# A nanobody against a bacterial DUF3892 domain-containing protein

The target is a bacterial DUF3892 domain-containing protein: MISRHQIFCINKSQRANPHERILSIGGFNSDGSRWKLSQQEAIKGIESGKWEFYVSNGGTRVDVIIATSIYDNKYIKTVPDGLYPDNLLSLPECPD

The starting nanobody, numbered sequentially like the target, is: EVQLVESGGGLVQAGGSLRLSCVASGIGANLDFMAWYRQPPGNERDWVATIFYDLTLYADSVKGRFTVSRDNAKNTLYLQMNSLEPEDTATYYCWDYRKKIWGQGTLVTVSS

This is the structural model for those sequences.
Amino acid sequence: MISRHQIFCINKSQRANPHERILSIGGFNSDGSRWKLSQQEAIKGIESGKWEFYVSNGGTRVDVIIATSIYDNKYIKTVPDGLYPDNLLSLPECPD
Amino acid sequence: EVQLVESGGGLVQAGGSLRLSCVASGIGANLDFMAWYRQPPGNERDWVATIFYDLTLYADSVKGRFTVSRDNAKNTLYLQMNSLEPEDTATYYCWDYRKKIWGQGTLVTVSS
Repeated sequence: MISRHQIFCINKSQRANPHERILSIGGFNSDGSRWKLSQQEAIKGIESGKWEFYVSNGGTRVDVIIATSIYDNKYIKTVPDGLYPDNLLSLPECPD
Repeated sequence: EVQLVESGGGLVQAGGSLRLSCVASGIGANLDFMAWYRQPPGNERDWVATIFYDLTLYADSVKGRFTVSRDNAKNTLYLQMNSLEPEDTATYYCWDYRKKIWGQGTLVTVSS
């Protein structure tokens, strides 16, 4: 079965290319422990049907999808909700 | 160094309430990313609640009965426990996710 996971935090690079800004995503398991995945690991999990991710914005879940840049690089983003820009990039930094 | 000290445990009748405190002290103490865990007698430590900035998360077994909060002026994390059941009997610990440290624990005993 596909597991759905809320993303609570991200780590970003200083790169100018917005498609490469996300290095990793993080959240919490049902036992209170942390999880953290690189963007590549997250993409592989979505593509294999293992995981789905979402961000919570004002109590509303916004799905995370895979997109492709003009250079054929895969990246993740939130589905546009018409209210906010990319909800994923607004999340706090994952603590180490 | 950061240190965590829990207090407020004790003996309480089923249906009663208790408020636990976890005081964080030392340079770098920060309450933005904390949790409560509990260890029932003879059992493993179970997650109870997490606070992450403005977000709170609860284990299903305590939702609606327990509330985590903090007072940054006092460097104190709280756990308000209402409608206590004998199954809530445990030693309660606070956990600092950033520093990866535990408090010493405070014992809560809920009698029927």

All structures and all effects of mutation described here are computed predictions, not measurements.

## The CDR2 and CDR3 contacts

With L55->P/Y97->W, predicted binding holds steady, and the starting design remains the template. In CDR2, proline touches target F8 as leucine does. In CDR3, Y97 lies against target F28 and R34 and hydrogen-bonds to the backbone of G32, whereas tryptophan keeps only R34. Framework W47 also loses target S30. These losses are either tolerated or offset within the pair.

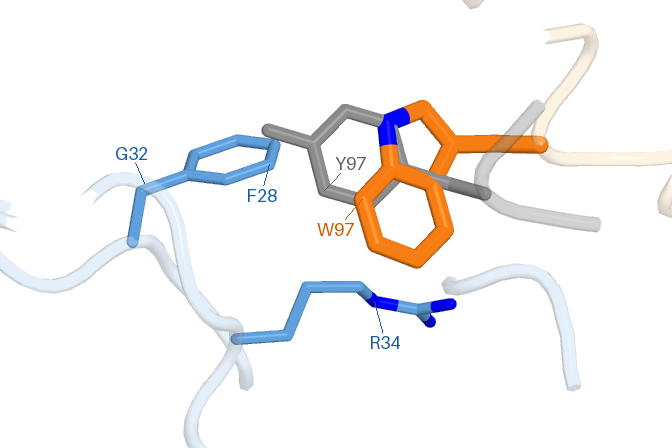
Y97->W near target F28, G32 and R34, with the old side chain gray, the new one orange and target residues blue. In every panel, a dashed line is a polar contact in that particular model; the text follows the consensus of the predictions, so the two can differ.

The next step tries F52->V in CDR2; modelled binding rises, and this variant becomes the template. Phenylalanine reaches target F8, C9, F28, P92 and P95, while valine touches only F8 and F28. Binder F33 now meets target C9 in place of R34. The smaller side chain may let its neighbors settle better, despite making fewer contacts itself.

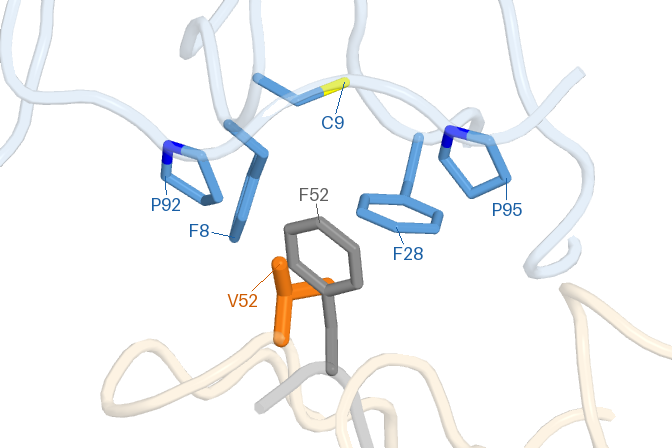
F52->V among target F8, C9, F28, P92 and P95.

Y97->I seems to diminish predicted affinity sharply, so tyrosine stays. No reliable complex emerges, leaving the new contacts unknown. Isoleucine has neither a flat ring to lay against target F28 and R34 nor a hydroxyl to offer G32, which may explain the loss.

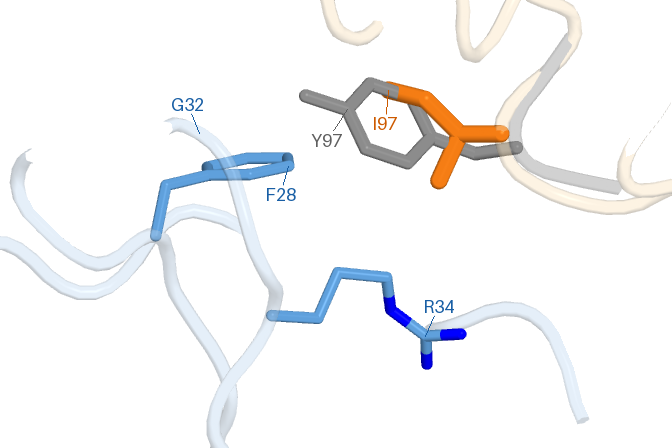
Y97->I laid onto the earlier pose, beside target F28, G32 and R34.

With T50->M in CDR2, predicted binding weakens greatly, and the mutation is dropped. Threonine rests against target F28, but the methionine variant cannot be placed with confidence. Its long, flexible chain may fit this site poorly.

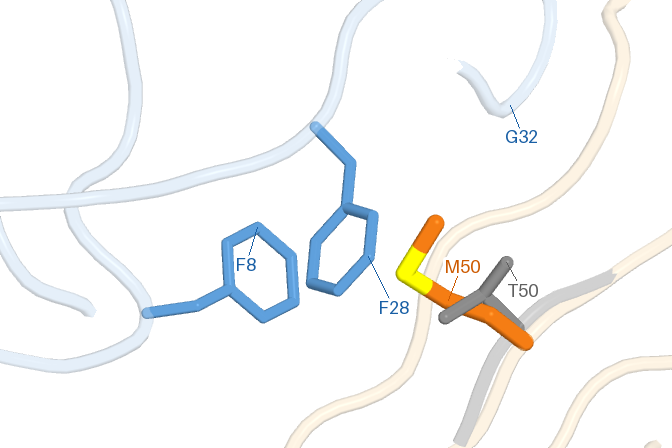
T50->M near target F8, F28 and G32.

## The face over target F8 and F28

When L55->F is tried, modelled binding holds steady, and the template keeps leucine. The ring retains target F8 and extends to S56 and L91, but this wider reach brings no evident benefit.

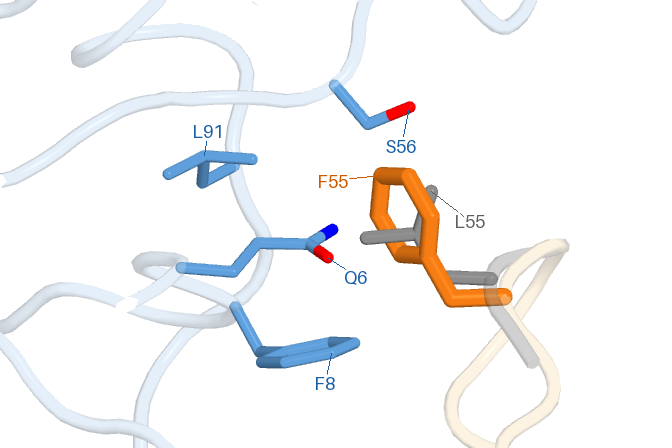
L55->F with target Q6, F8, S56 and L91.

T50->L/L57->M seems to enhance affinity in the prediction, and both CDR2 mutations enter the template. Position 50 previously touches only target F28, and position 57 only F8; now each touches both rings. In CDR3, R98 also gains a hydrogen bond to the backbone of target E93. Fuller hydrophobic cover of the two phenylalanines is a plausible cause, though neither mutation can be credited alone.

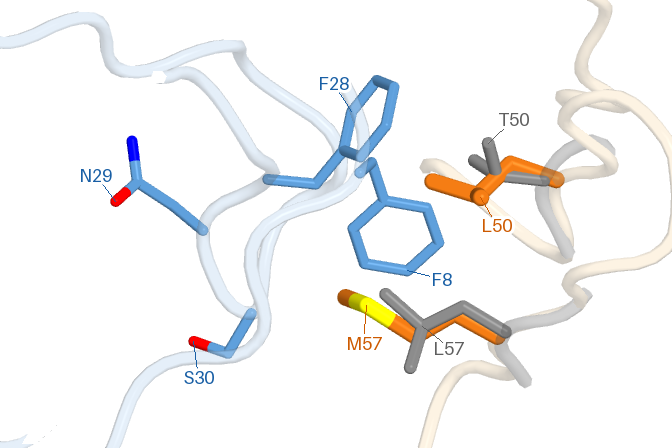
T50->L/L57->M near target F8, F28, N29 and S30.

## The surface around target P92 and P95

With F33->L/Y53->L, predicted binding weakens, and neither mutation is kept. In CDR1, F33 spans target C9, F28 and P95, but leucine reaches only P95. CDR2 position 53 touches target P92 either way, and binder M57 picks up S30. The lost contacts point toward position 33, without isolating it.

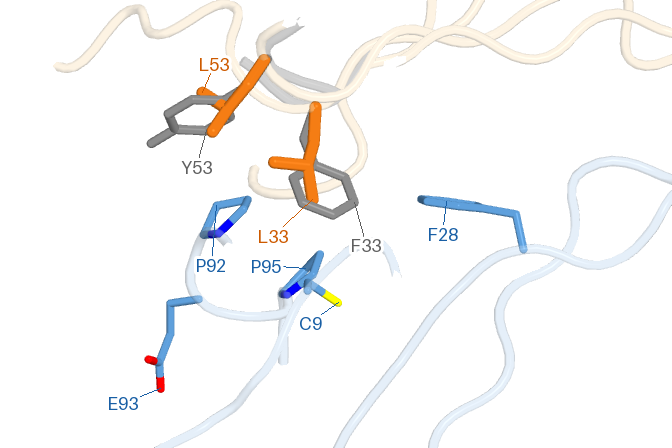
F33->L/Y53->L beside target C9, F28, P92, E93 and P95.

The reversion V52->F is tried next; modelled binding drops, and valine stays. The ring recovers target C9, P92 and P95, but binder F33 trades C9 for R34, and R98 loses its hydrogen bond to target E93. Valine is thus preferred in two backgrounds, perhaps because phenylalanine competes with F33 for space.

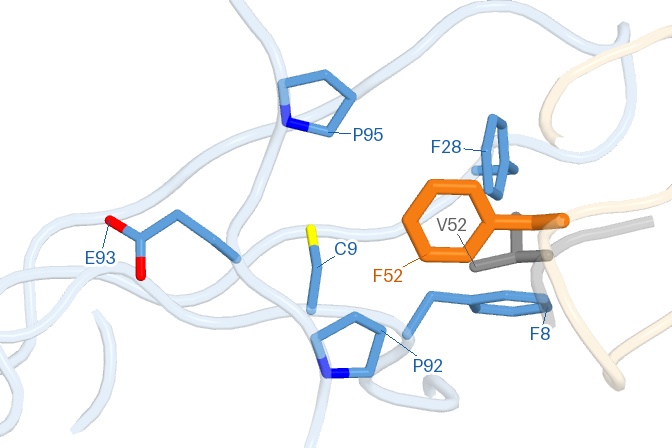
V52->F among target F8, C9, F28, P92, E93 and P95.

Y97->F/R98->E seems to diminish predicted affinity greatly, and the template is unchanged. Phenylalanine keeps target F28 and R34 but, lacking the hydroxyl, loses the bond to G32. Glutamate loses the bond to target E93 and only grazes P95, while binder M57 gains S30. A negative charge may also be unwelcome near target E93 and D96, but the two mutations' effects cannot be separated.

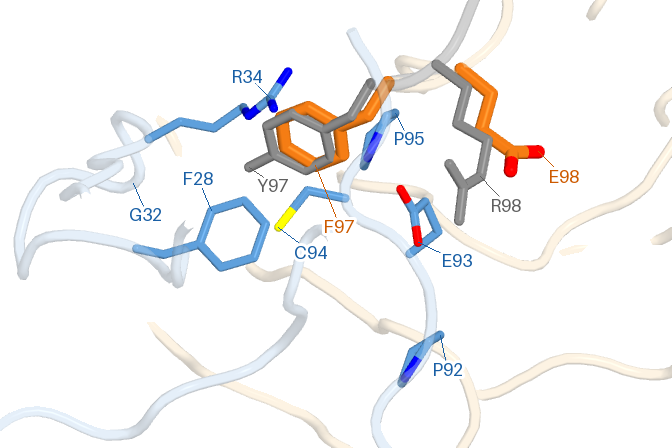
Y97->F/R98->E with target F28, G32, R34, E93 and P95.

With F33->W/V52->M, predicted binding weakens markedly, and the pair is discarded. Tryptophan keeps target C9, F28 and P95, but methionine holds only F8, giving up F28. The bond from binder R98 to target E93 also disappears. Enlarging two neighboring side chains together may crowd the interface.

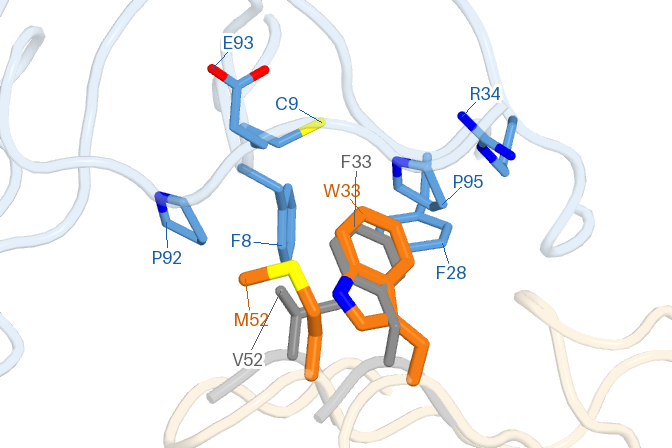
F33->W/V52->M near target F8, C9, F28 and P95.

The following step tries V52->T/R98->N; modelled binding drops steeply, and the template stands. There is no trustworthy structure from which to read contacts. Threonine would bring a hydroxyl to the nonpolar site by target F8 and F28, and asparagine is uncharged and may be too short to reach E93. Either could be responsible.

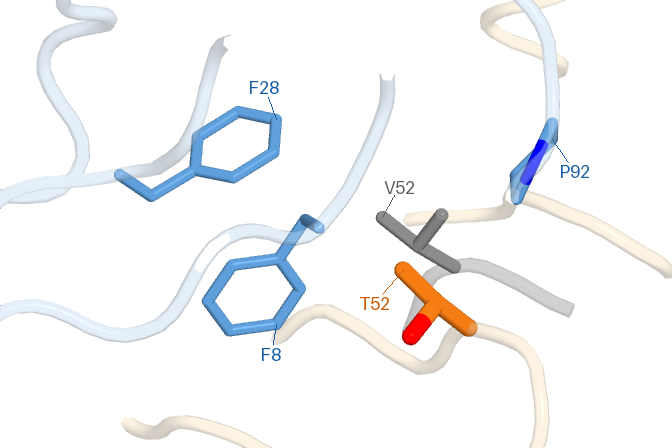
V52->T beside target F8, F28 and P92.

## The hydrophobic center and its flanks

L50->F seems to diminish predicted affinity severely, so leucine is retained. Phenylalanine still touches target F8 and F28, but binder V52 loses F8 and M57 loses both rings. The bulky, rigid side chain appears to hold its neighbors off the surface.

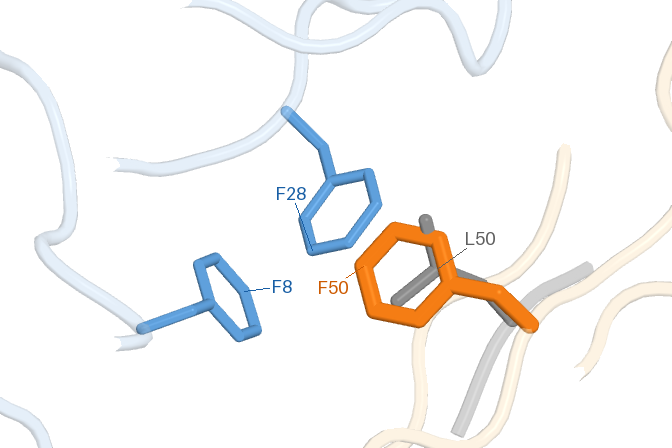
L50->F against target F8 and F28.

With Y97->M, predicted binding weakens, and tyrosine again stays. Methionine keeps target F28 but loses R34 and the hydrogen bond to G32, and binder F33 slips off F28. Together with the isoleucine result, this suggests that hydrophobicity alone is insufficient here. An aromatic face suits the flat guanidinium group of an arginine such as target R34.

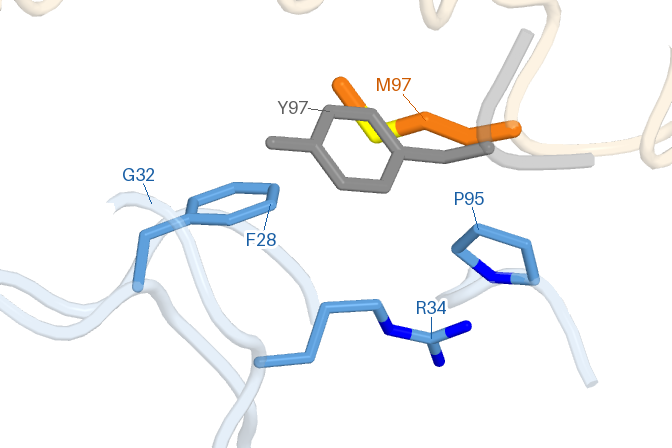
Y97->M near target F28, G32, R34 and P95.

When F33->I is tried, modelled binding drops sharply, and the mutation is set aside. Like leucine earlier, isoleucine keeps target P95 but loses C9 and F28. Binder R98 also parts from target E93 and P95, and binder K100 comes close to the like-charged target R34. This single mutation suggests that the ring at 33 both bridges the target surface and helps position CDR3.

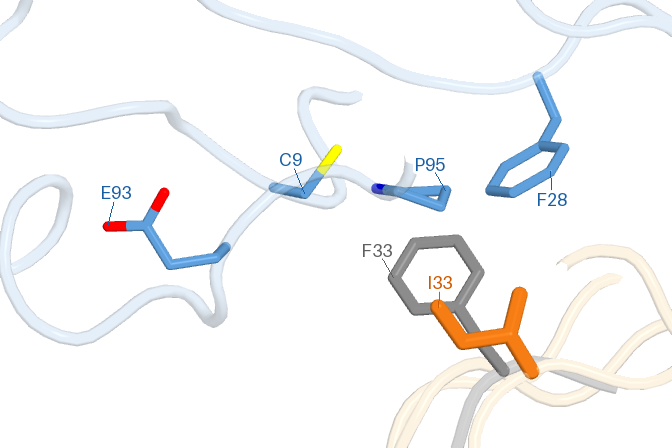
F33->I with target C9, F28, E93 and P95.

L55->F, repeated on the template that now carries L50 and M57, seems to diminish predicted affinity and is not kept. The ring touches target F8 and adds S56, but this time misses L91, and binder M57 loses F8. A previously neutral mutation can evidently become costly once nearby residues change.

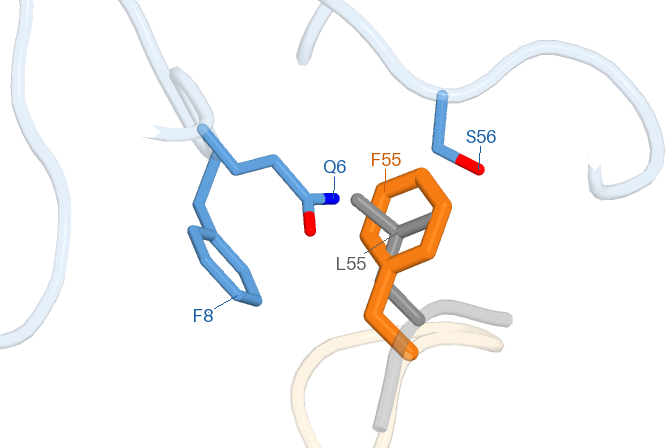
L55->F beside target Q6, F8 and S56.

With Y53->S, predicted binding improves, and serine joins the template. Both side chains touch target P92, so the contacts do not explain the gain. The large ring appears unnecessary here.

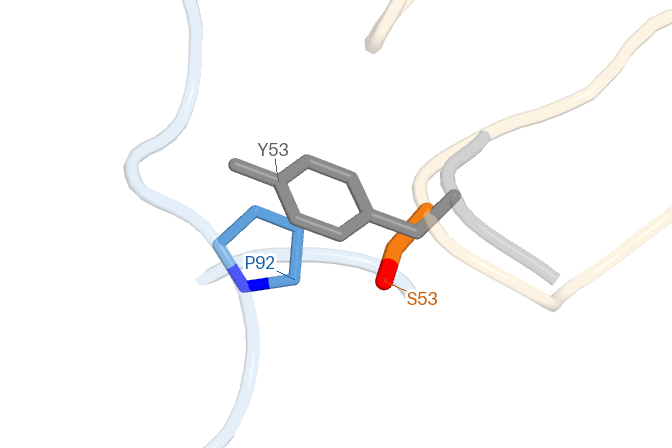
Y53->S next to target P92.

L50->D is then tried; modelled binding drops steeply, and leucine stays. The nanobody adopts a different pose, in which aspartate forms a salt bridge with target R34 instead of covering F8 and F28. Burying a charge against those rings is probably too costly, and the new ion pair does not compensate.

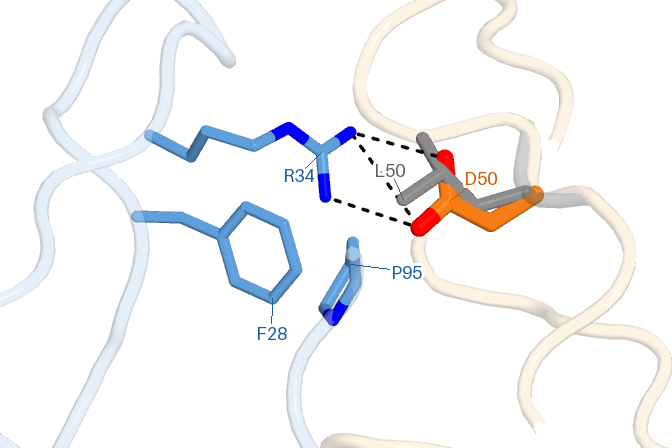
L50->D with target F28, R34 and P95, the old binder laid onto the new pose.

## The interface as a whole

The best design carries T50->L/F52->V/Y53->S/L57->M, all in CDR2. It is predicted to bind far better than the starting nanobody, with a confidently modelled interface.

Its sequence is: EVQLVESGGGLVQAGGSLRLSCVASGIGANLDFMAWYRQPPGNERDWVALIVSDLTMYADSVKGRFTVSRDNAKNTLYLQMNSLEPEDTATYYCWDYRKKIWGQGTLVTVSS

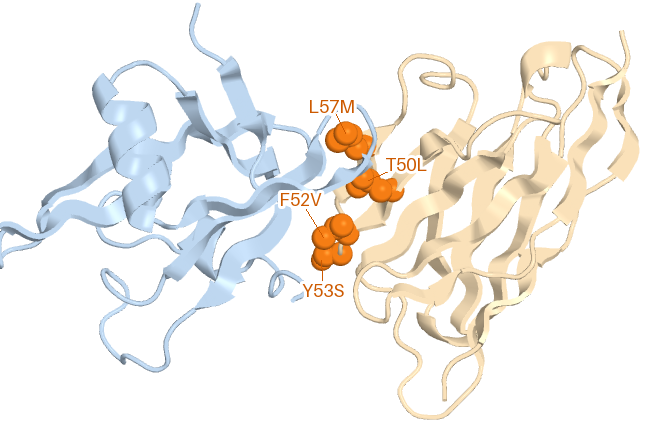
The final complex, with the target pale blue, the binder pale orange and side chains that differ from the start as orange spheres.

The predictions favor a closely fitted, nonpolar cover for target F8 and F28. Binder L50, V52 and M57 each touch both rings, with L55 alongside on F8 and S56. Fit matters more than size: position 52 does better with valine than phenylalanine, and position 50 does best with leucine, in partnership with M57. A small serine at 53 suffices beside target P92.

Around this center, the predictions favor aromatic rings at binder positions 33 and 97. F33 bridges target C9, F28 and P95, and Y97 lies against F28 and R34 while hydrogen-bonding to the G32 backbone. R98 touches target P95 and bonds to the E93 backbone, although its replacements, both unfavorable, are tested only in pairs. Framework W47, never varied, covers target S30, D31 and G32.

The changes to avoid, by these predictions, are aliphatic residues at 33 or 97, phenylalanine at 50 or 52, methionine or aspartate at 50, and phenylalanine at 55 once L50 and M57 are present. An added contact is worth little here if it displaces those of its neighbors.